# Substitutions in a minibinder against a Synechococcus cupin domain-containing protein

The target is a cupin domain-containing protein from an unclassified Synechococcus.

Target sequence: MEEKPLVEGGDAPAFWGTDPLPPGGMSFMRMDKGWAWDWHNAPSLDFLYVLEGAFQISVGAECMVEARVFKPGDLFAFDDPCGRGHRAEALEECCLLHIDGLR

Starting binder sequence: RINILGFLDSMNVDDAKLMIEALEVLMENVEKNMGDADSRSAILKVLDKLKDALEEYIETGDDESAEEVYEIYDELFDLFKGIL

A model of the two together, with the target as the first chain:
Amino acid sequence: MEEKPLVEGGDAPAFWGTDPLPPGGMSFMRMDKGWAWDWHNAPSLDFLYVLEGAFQISVGAECMVEARVFKPGDLFAFDDPCGRGHRAEALEECCLLHIDGLR
Amino acid sequence: RINILGFLDSMNVDDAKLMIEALEVLMENVEKNMGDADSRSAILKVLDKLKDALEEYIETGDDESAEEVYEIYDELFDLFKGIL
Repeated sequence: MEEKPLVEGGDAPAFWGTDPLPPGGMSFMRMDKGWAWDWHNAPSLDFLYVLEGAFQISVGAECMVEARVFKPGDLFAFDDPCGRGHRAEALEECCLLHIDGLR
Repeated sequence: RINILGFLDSMNVDDAKLMIEALEVLMENVEKNMGDADSRSAILKVLDKLKDALEEYIETGDDESAEEVYEIYDELFDLFKGIL
């Protein structure tokens, strides 16, 4: 599988850094171990599926941050257009599928 | 974000071929790693439909084939919404 070009290194915006493949907003993303994206929101409902790696999502207020680690086979969603949002971090080299309904 | 890509108007055969390759990798991964059997089966069926529609678009290049691809993509999005 040949991946579309991404912004590599410490900054890979989910839906801004990769042209969506047809159909719609499907994007495959790869991140190096240690990649992180500081607290941000998802503008609309979107889904992620972990193909490879260990991907950590943190949520919650500064004094009560909670984190979950997602692994290959896990499907999850963001529905946080307002508020603090979430923080993302690749604990290993990761490959994820991103799907949104913006078309 | 709004209508930036106009997918019906911007889809092309080369991208469709790349998506088919990606879907084959994705389907293998889902089969091996997704634990919930009902979700796995449903997702694989829609992915296979999407792959078949992309193959038809590659052969025809017409708007009707492209529209079917987008309709199946919407089906996939709704499936994920229903699973979660």

All structures here are computed, and every effect on binding is a prediction drawn from them, not a measurement.

## Round 1: N29H/Y73F

Following N29H/Y73F, the complex shows impaired predicted binding relative to the starting design, which remains the incumbent. In binder helix 1, His29 still hydrogen-bonds to target Tyr49 and Leu51, but its backbone no longer bonds to Tyr49. In helix 3, Phe73 keeps target Met26 and Ile99 but, lacking a hydroxyl, gives up the bonds to the Gly25 and Asp100 backbones. Either substitution could be responsible.

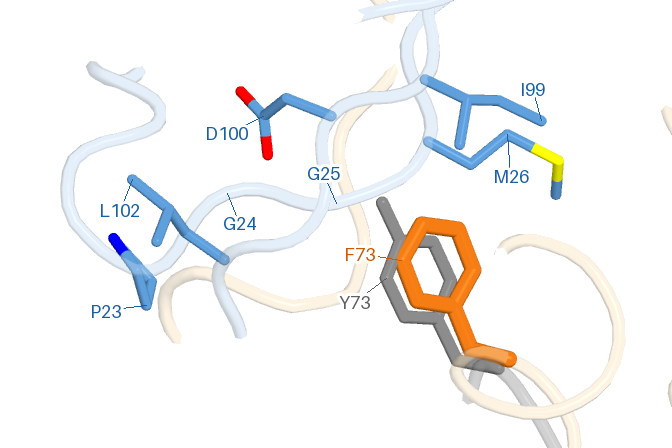
Y73F near target Gly25, Met26, Ile99 and Asp100, with the old side chain gray, the new one orange and target residues blue. The close-ups each come from a single predicted structure, whose polar contacts are dashed; the text counts only contacts that most of the models share.

## Round 2: F7L/N33Y

The predicted change in binding for F7L/N33Y is a large decrease, and the pair is dropped. Binder Phe7, in a loop, has no steady target contact in the incumbent, while Asn33 rests against target Pro72. The variant cannot be placed reliably on the target, so contacts offer no explanation.

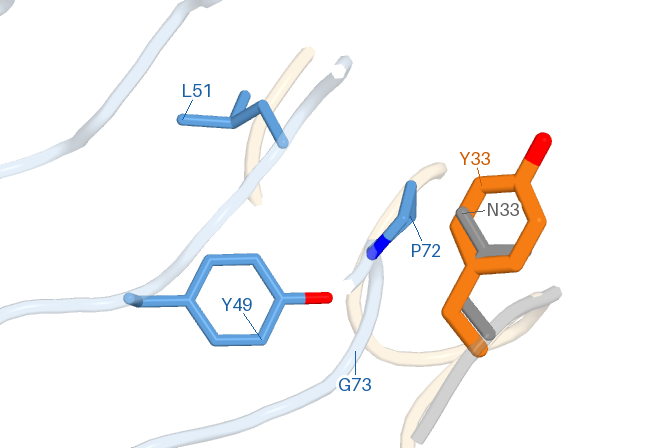
N33Y, laid onto the earlier design's pose, near target Tyr49, Leu51, Pro72 and Gly73.

## Round 3: A22M

With A22M in place, the binder is predicted to roughly match the incumbent, which stays. Like alanine, the longer methionine in helix 1 lies against target Phe28. The pose shifts: the binder's N-terminus gains backbone hydrogen bonds with target Arg30 and Asp32, while binder Asn29 loses its backbone bond to target Tyr49.

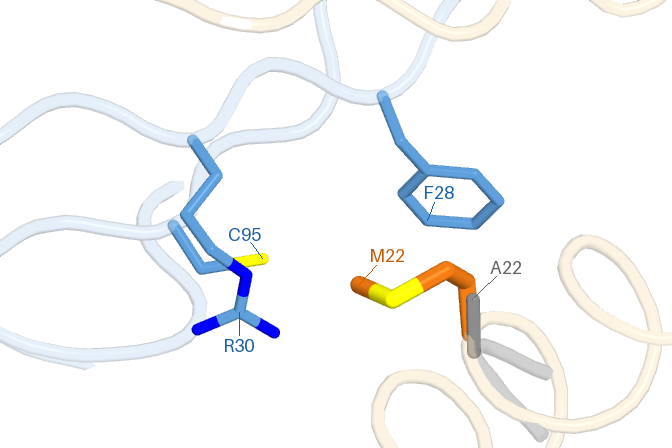
A22M near target Phe28, Arg30 and Cys95, with the old binder laid onto the new pose.

## Round 4: D15E

With D15E, the binder's modeled hold on the target tightens, and the variant becomes the incumbent. Neither acidic side chain at this helix 1 position contacts the target steadily. The pose shifts and binder Tyr73 leaves target Gly24, which does not explain the gain. Glutamate generally favors helices more than aspartate does, so the effect may be indirect.

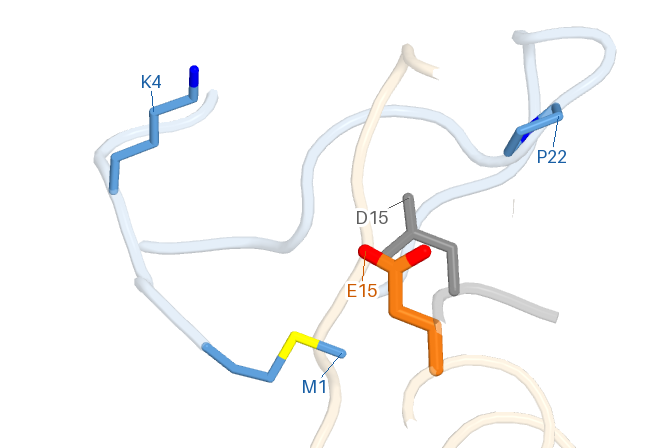
D15E with target Met1, Lys4 and Pro22.

## Round 5: N29S/Y73I

For this binder, N29S/Y73I greatly helps predicted binding, and both substitutions join Glu15 in the incumbent. The smaller Ser29 preserves asparagine's hydrogen bonds to target Tyr49 and Leu51. Ile73 keeps the nonpolar contacts with target Met26 and Ile99 while shedding tyrosine's backbone-directed bonds, which are evidently dispensable here. The pose shifts, with binder Arg1 bonding to the target Asp32 backbone and Ile2 meeting Met29 and Met31. Smaller side chains may let the binder seat better, but neither substitution can be credited alone.

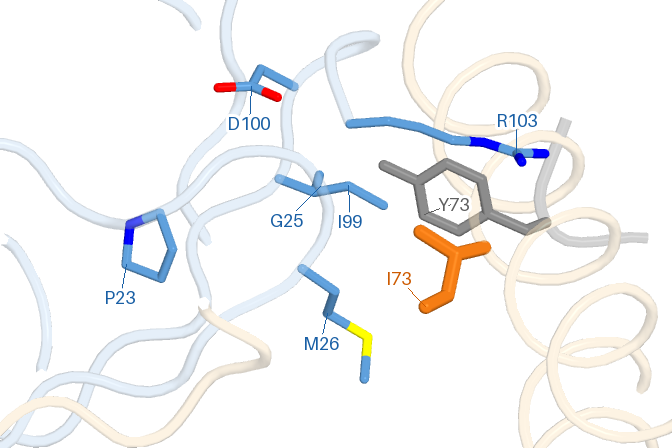
Y73I near target Pro23, Gly25, Met26, Ile99 and Asp100.

## Round 6: L23A/L26F

Following L23A/L26F, modeled binding is severely impaired, and neither substitution is kept. In helix 1, Ala23 loses leucine's marginal contact with target Met26 and Phe28. Phe26 retains target Tyr49, Leu51 and Leu97 but not Phe28. As the pose shifts, binder Met19 also leaves Phe28 and Ser29 leaves Leu51. Redistributing bulk along this helix seems to spoil its fit to the hydrophobic target strands.

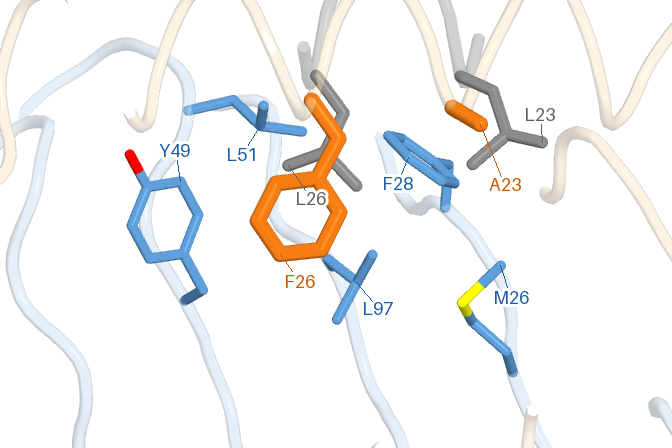
L23A and L26F near target Met26, Phe28, Tyr49, Leu51 and Leu97.

## Round 7: D74Q

The computed change in binding for D74Q is essentially nil, so Asp74 stays. This helix 3 aspartate only grazes target Arg103, and glutamine only grazes Gly101, suggesting that the charge contributes little. Binder Ser29 also loses its bond to the target Leu51 backbone without evident cost.

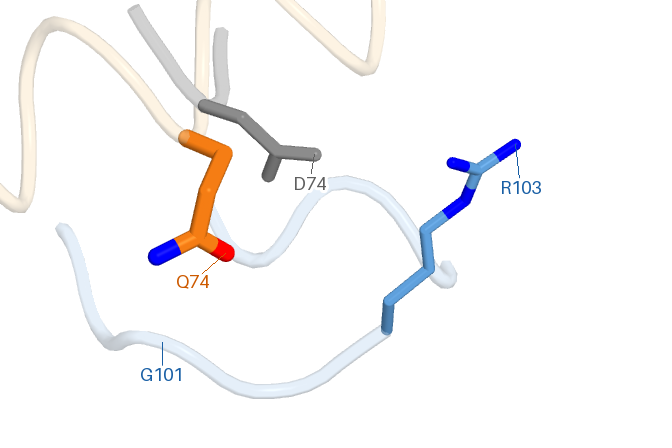
D74Q near target Gly101 and Arg103.

## Round 8: L8I

With L8I in place, the binder appears in the models to equal the incumbent, which is retained. Binder Leu8, in a loop, contacts target Phe15, whereas the β-branched isoleucine finds no steady partner. This hydrophobic contact therefore looks expendable.

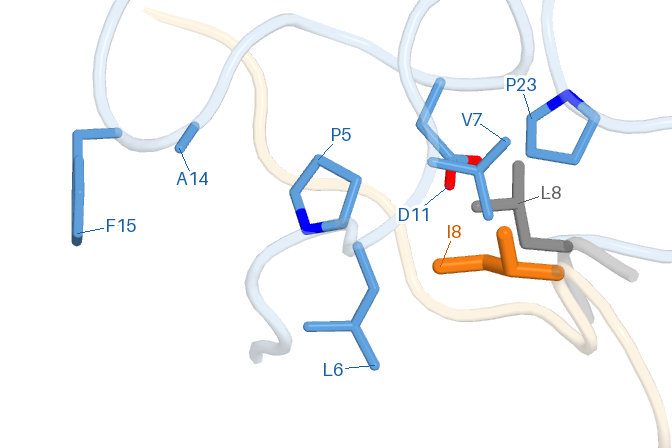
L8I near target Leu6, Val7, Ala14 and Phe15.

## Round 9: S29H/L76V

With S29H/L76V, the predicted hold on the target loosens sharply, and the pair is discarded. His29 keeps target Leu51 but loses Tyr49, and binder Val30 loses its backbone bond to that tyrosine. In helix 3, the shorter Val76 still reaches target Met26 and Ile99. As in round 1, histidine may be too bulky for the polar network around Tyr49, although it is again accompanied by another substitution.

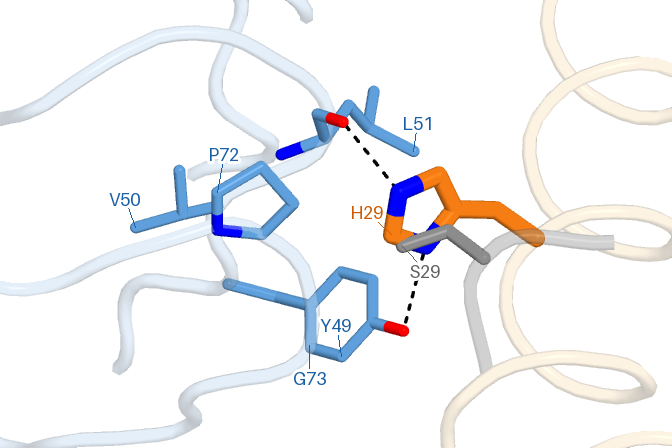
S29H near target Tyr49, Val50, Leu51, Pro72 and Gly73.

## Round 10: V30Y

For this binder, V30Y strongly hinders predicted binding and is not adopted. Val30, in helix 1, sits against target Tyr49 and hydrogen-bonds to it through the backbone. The variant has no dependable pose. A plausible inference is that a large ring cannot fit where the helix approaches Tyr49 so closely.

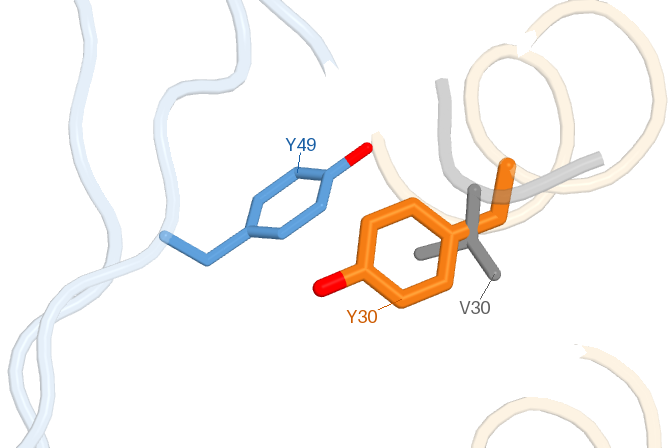
V30Y, laid onto the earlier design's pose, beside target Tyr49.

## Round 11: M34Q/F77Y

Following M34Q/F77Y, the complex shows weaker predicted binding, and the incumbent stands. Binder Met34, in the loop after helix 1, packs against target Tyr49 and Gly73, which the polar glutamine only brushes. In helix 3, Tyr77 keeps target Phe47, Ile99, Asp100 and Gly101, and trades packing on Leu45 for a hydrogen bond to its backbone. Both substitutions add polarity where nonpolar packing may serve better.

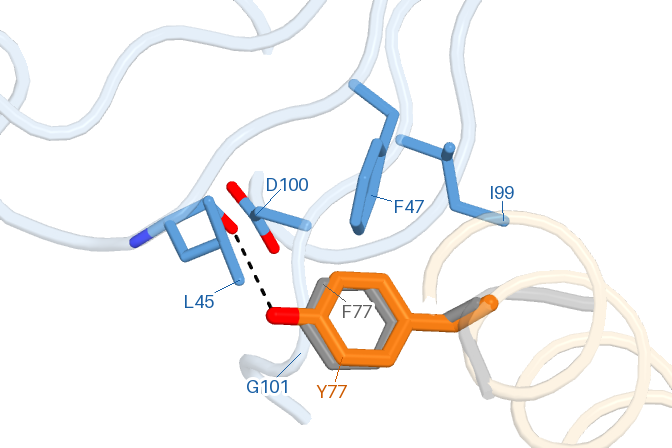
F77Y near target Leu45, Phe47, Ile99, Asp100 and Gly101.

## Round 12: N33H/F77Y

The predicted change in binding for N33H/F77Y is a decrease, and neither substitution is carried forward. His33 meets target Pro72 as asparagine does, and Tyr77 again bonds to the target Leu45 backbone. Binder Leu5 and Ala22 gain contacts with target Trp16, to no net advantage. Tyr77 is common to this round and the previous one, hinting that its hydroxyl does not repay the cost of leaving water, but it is not isolated.

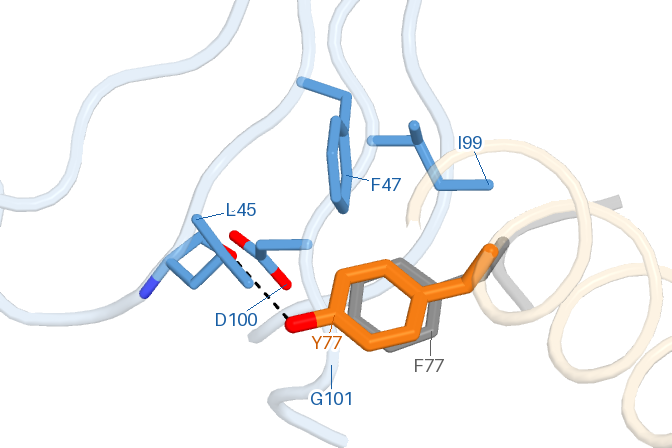
F77Y with target Leu45, Phe47, Ile99, Asp100 and Gly101.

## Round 13: L26F/L84A

With L26F/L84A in place, the binder is predicted to underperform the incumbent, which is kept. Phe26 here retains all of leucine's partners, including target Phe28, though binder Phe80 loses target Leu97. At the C-terminus, Ala84 still touches target Phe47 and Leu75 but falls short of Phe76. Crowding at position 26, thinner packing at 84, or both could account for the decline.

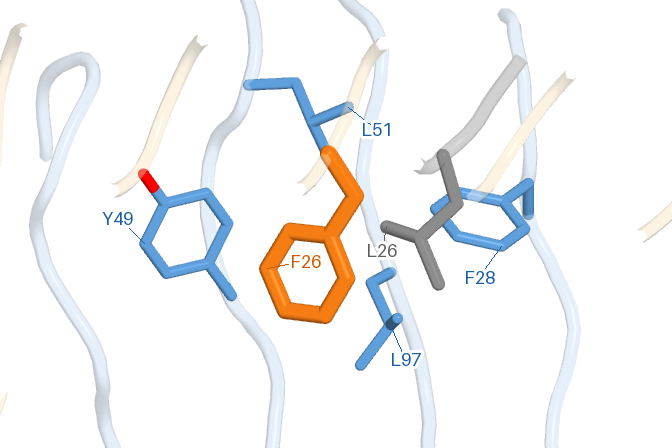
L26F near target Phe28, Tyr49, Leu51 and Leu97.

## Round 14: N33M/F80V

With N33M/F80V, the computed hold on the target slackens greatly, and the variant is set aside. Met33 preserves the contact with target Pro72. In helix 3, Phe80 spans target Phe47, Leu75, Leu97 and Ile99, whereas valine misses Leu97 and Ile99. The pose shifts and binder Ser29 leaves target Leu51. An underfilled hydrophobic patch is a likely cause, though Met33 may contribute.

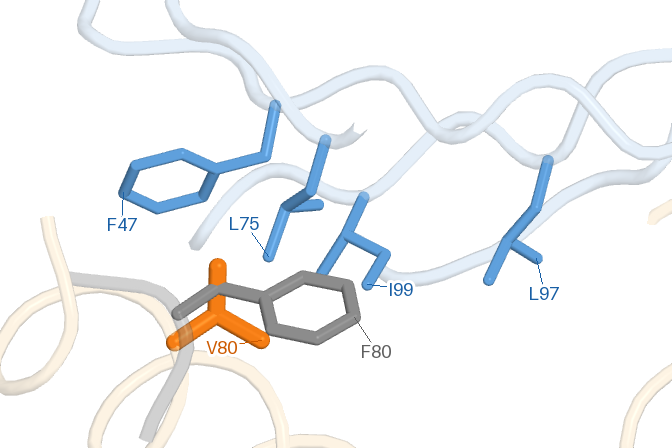
F80V near target Phe47, Leu75, Leu97 and Ile99.

## Round 15: I4Y

For this binder, I4Y is about neutral for predicted binding, so Ile4 remains. On the binder's N-terminal strand, tyrosine keeps target Phe15 and Met29 but loses Pro22, while binder Ser29 separates from target Leu51. The site seems to accommodate a ring without rewarding it.

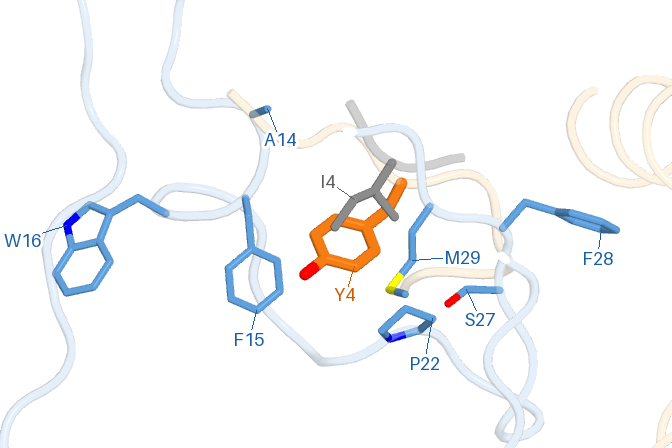
I4Y near target Phe15, Trp16, Pro22 and Met29.

## Round 16: M34Q

Following M34Q alone, modeled binding is impaired, and Met34 is retained. Glutamine now hydrogen-bonds to target Tyr49 and the Gly73 backbone, but methionine's packing disappears, the pose shifts and binder Val30 loses its bond to Tyr49. Nonpolar cover here appears to be worth more than new hydrogen bonds. This substitution could also suffice to explain round 11.

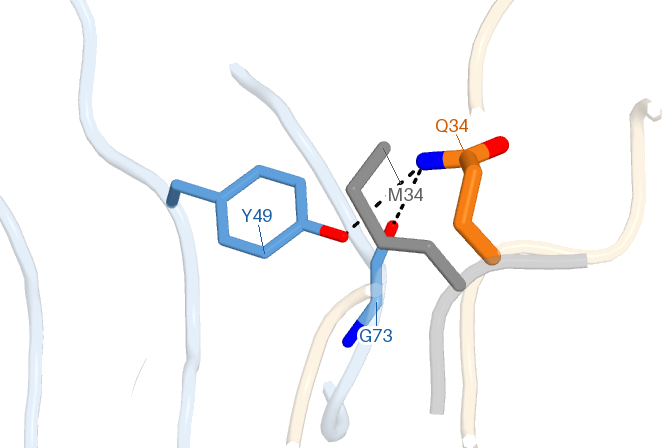
M34Q near target Tyr49 and Gly73.

## Round 17: L76A

The predicted change in binding for L76A is a steep decrease, and the incumbent keeps Leu76. Leucine extends from helix 3 to target Met26 and Ile99, while alanine contacts neither steadily. The loss of this hydrophobic bridge probably drives the result. It also suggests that Val76, despite keeping those partners, may have filled the space poorly in round 9.

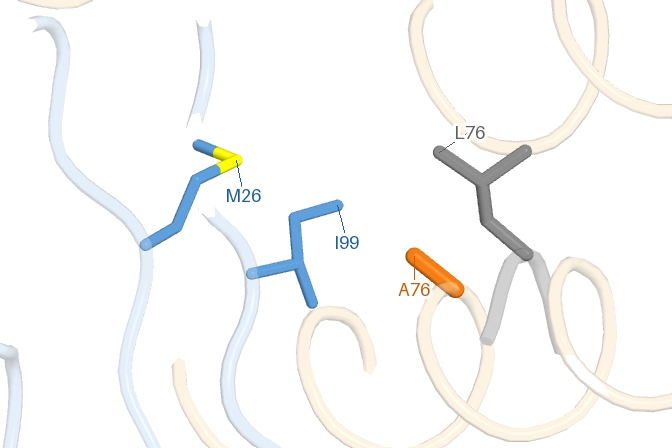
L76A near target Met26 and Ile99.

## Round 18: E64K/F77I

With E64K/F77I in place, the binder is predicted to fall far below the incumbent, and the pair is dropped. Position 64, in helix 3, has no steady target contact with either charge. Ile77 keeps target Ile99 and Gly101 and gains Arg103, but loses Leu45, Phe47 and Asp100 as the pose shifts. Removing the aromatic ring is the more direct explanation, although an indirect effect of the charge reversal remains possible.

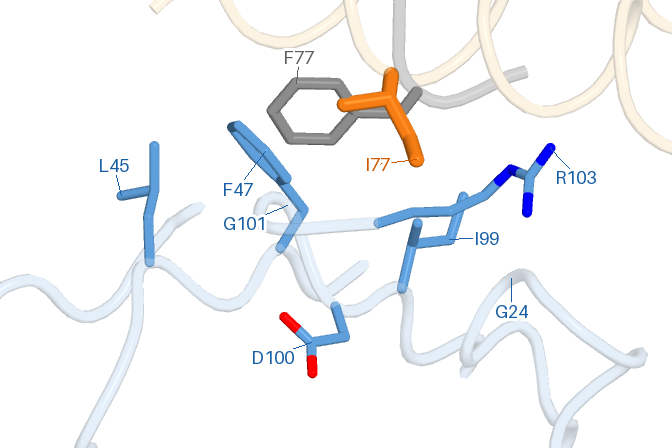
F77I near target Leu45, Phe47, Ile99, Gly101 and Arg103.

## The final design: D15E/N29S/Y73I

The best design is the incumbent from round 5. It has a confidently modeled interface and is predicted to bind far better than the starting design.

Final binder sequence: RINILGFLDSMNVDEAKLMIEALEVLMESVEKNMGDADSRSAILKVLDKLKDALEEYIETGDDESAEEVYEIIDELFDLFKGIL

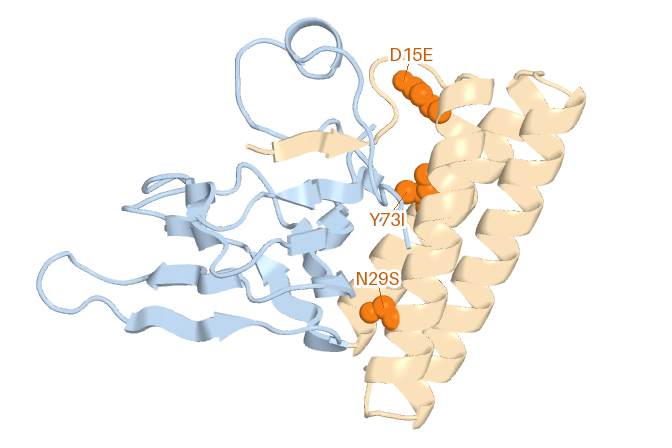
The final complex, with the target pale blue, the binder pale orange and the side chains that differ from the start as orange spheres.

## What the predictions favor against this target

The predictions favor broad hydrophobic coverage of the target's strands. On binder helix 3, Leu76 bridges target Met26 and Ile99, the position most clearly shown to need side-chain length. Ile73 shares those partners, while Phe77 and Phe80 lay aromatic rings across the patch around target Phe47 and Ile99, with Leu84 extending the cover. Variants that shrink positions 76, 77, 80 or 84 all fare worse, though only L76A is tested alone.

Around target Tyr49 and Leu51, the models prefer a close fit from binder helix 1 and the following loop: aliphatic Leu26, small polar Ser29, compact Val30 and nonpolar Met34. Tyrosine at 30 and glutamine at 34 are each unfavorable alone. Phenylalanine at 26, histidine at 29, replacements of Asn33 and tyrosine at 77 appear only in unfavorable pairs, so they warrant more tentative avoidance.

The binder's N-terminal segment pairs with target Phe28, Arg30 and Asp32 through backbone hydrogen bonds. The substitutions tried at binder positions 4, 8, 22 and 74 are tolerated, and Glu15 is favored despite making no steady contact. Overall, the predictions favor well-fitted nonpolar packing over hydrogen bonds added at its expense.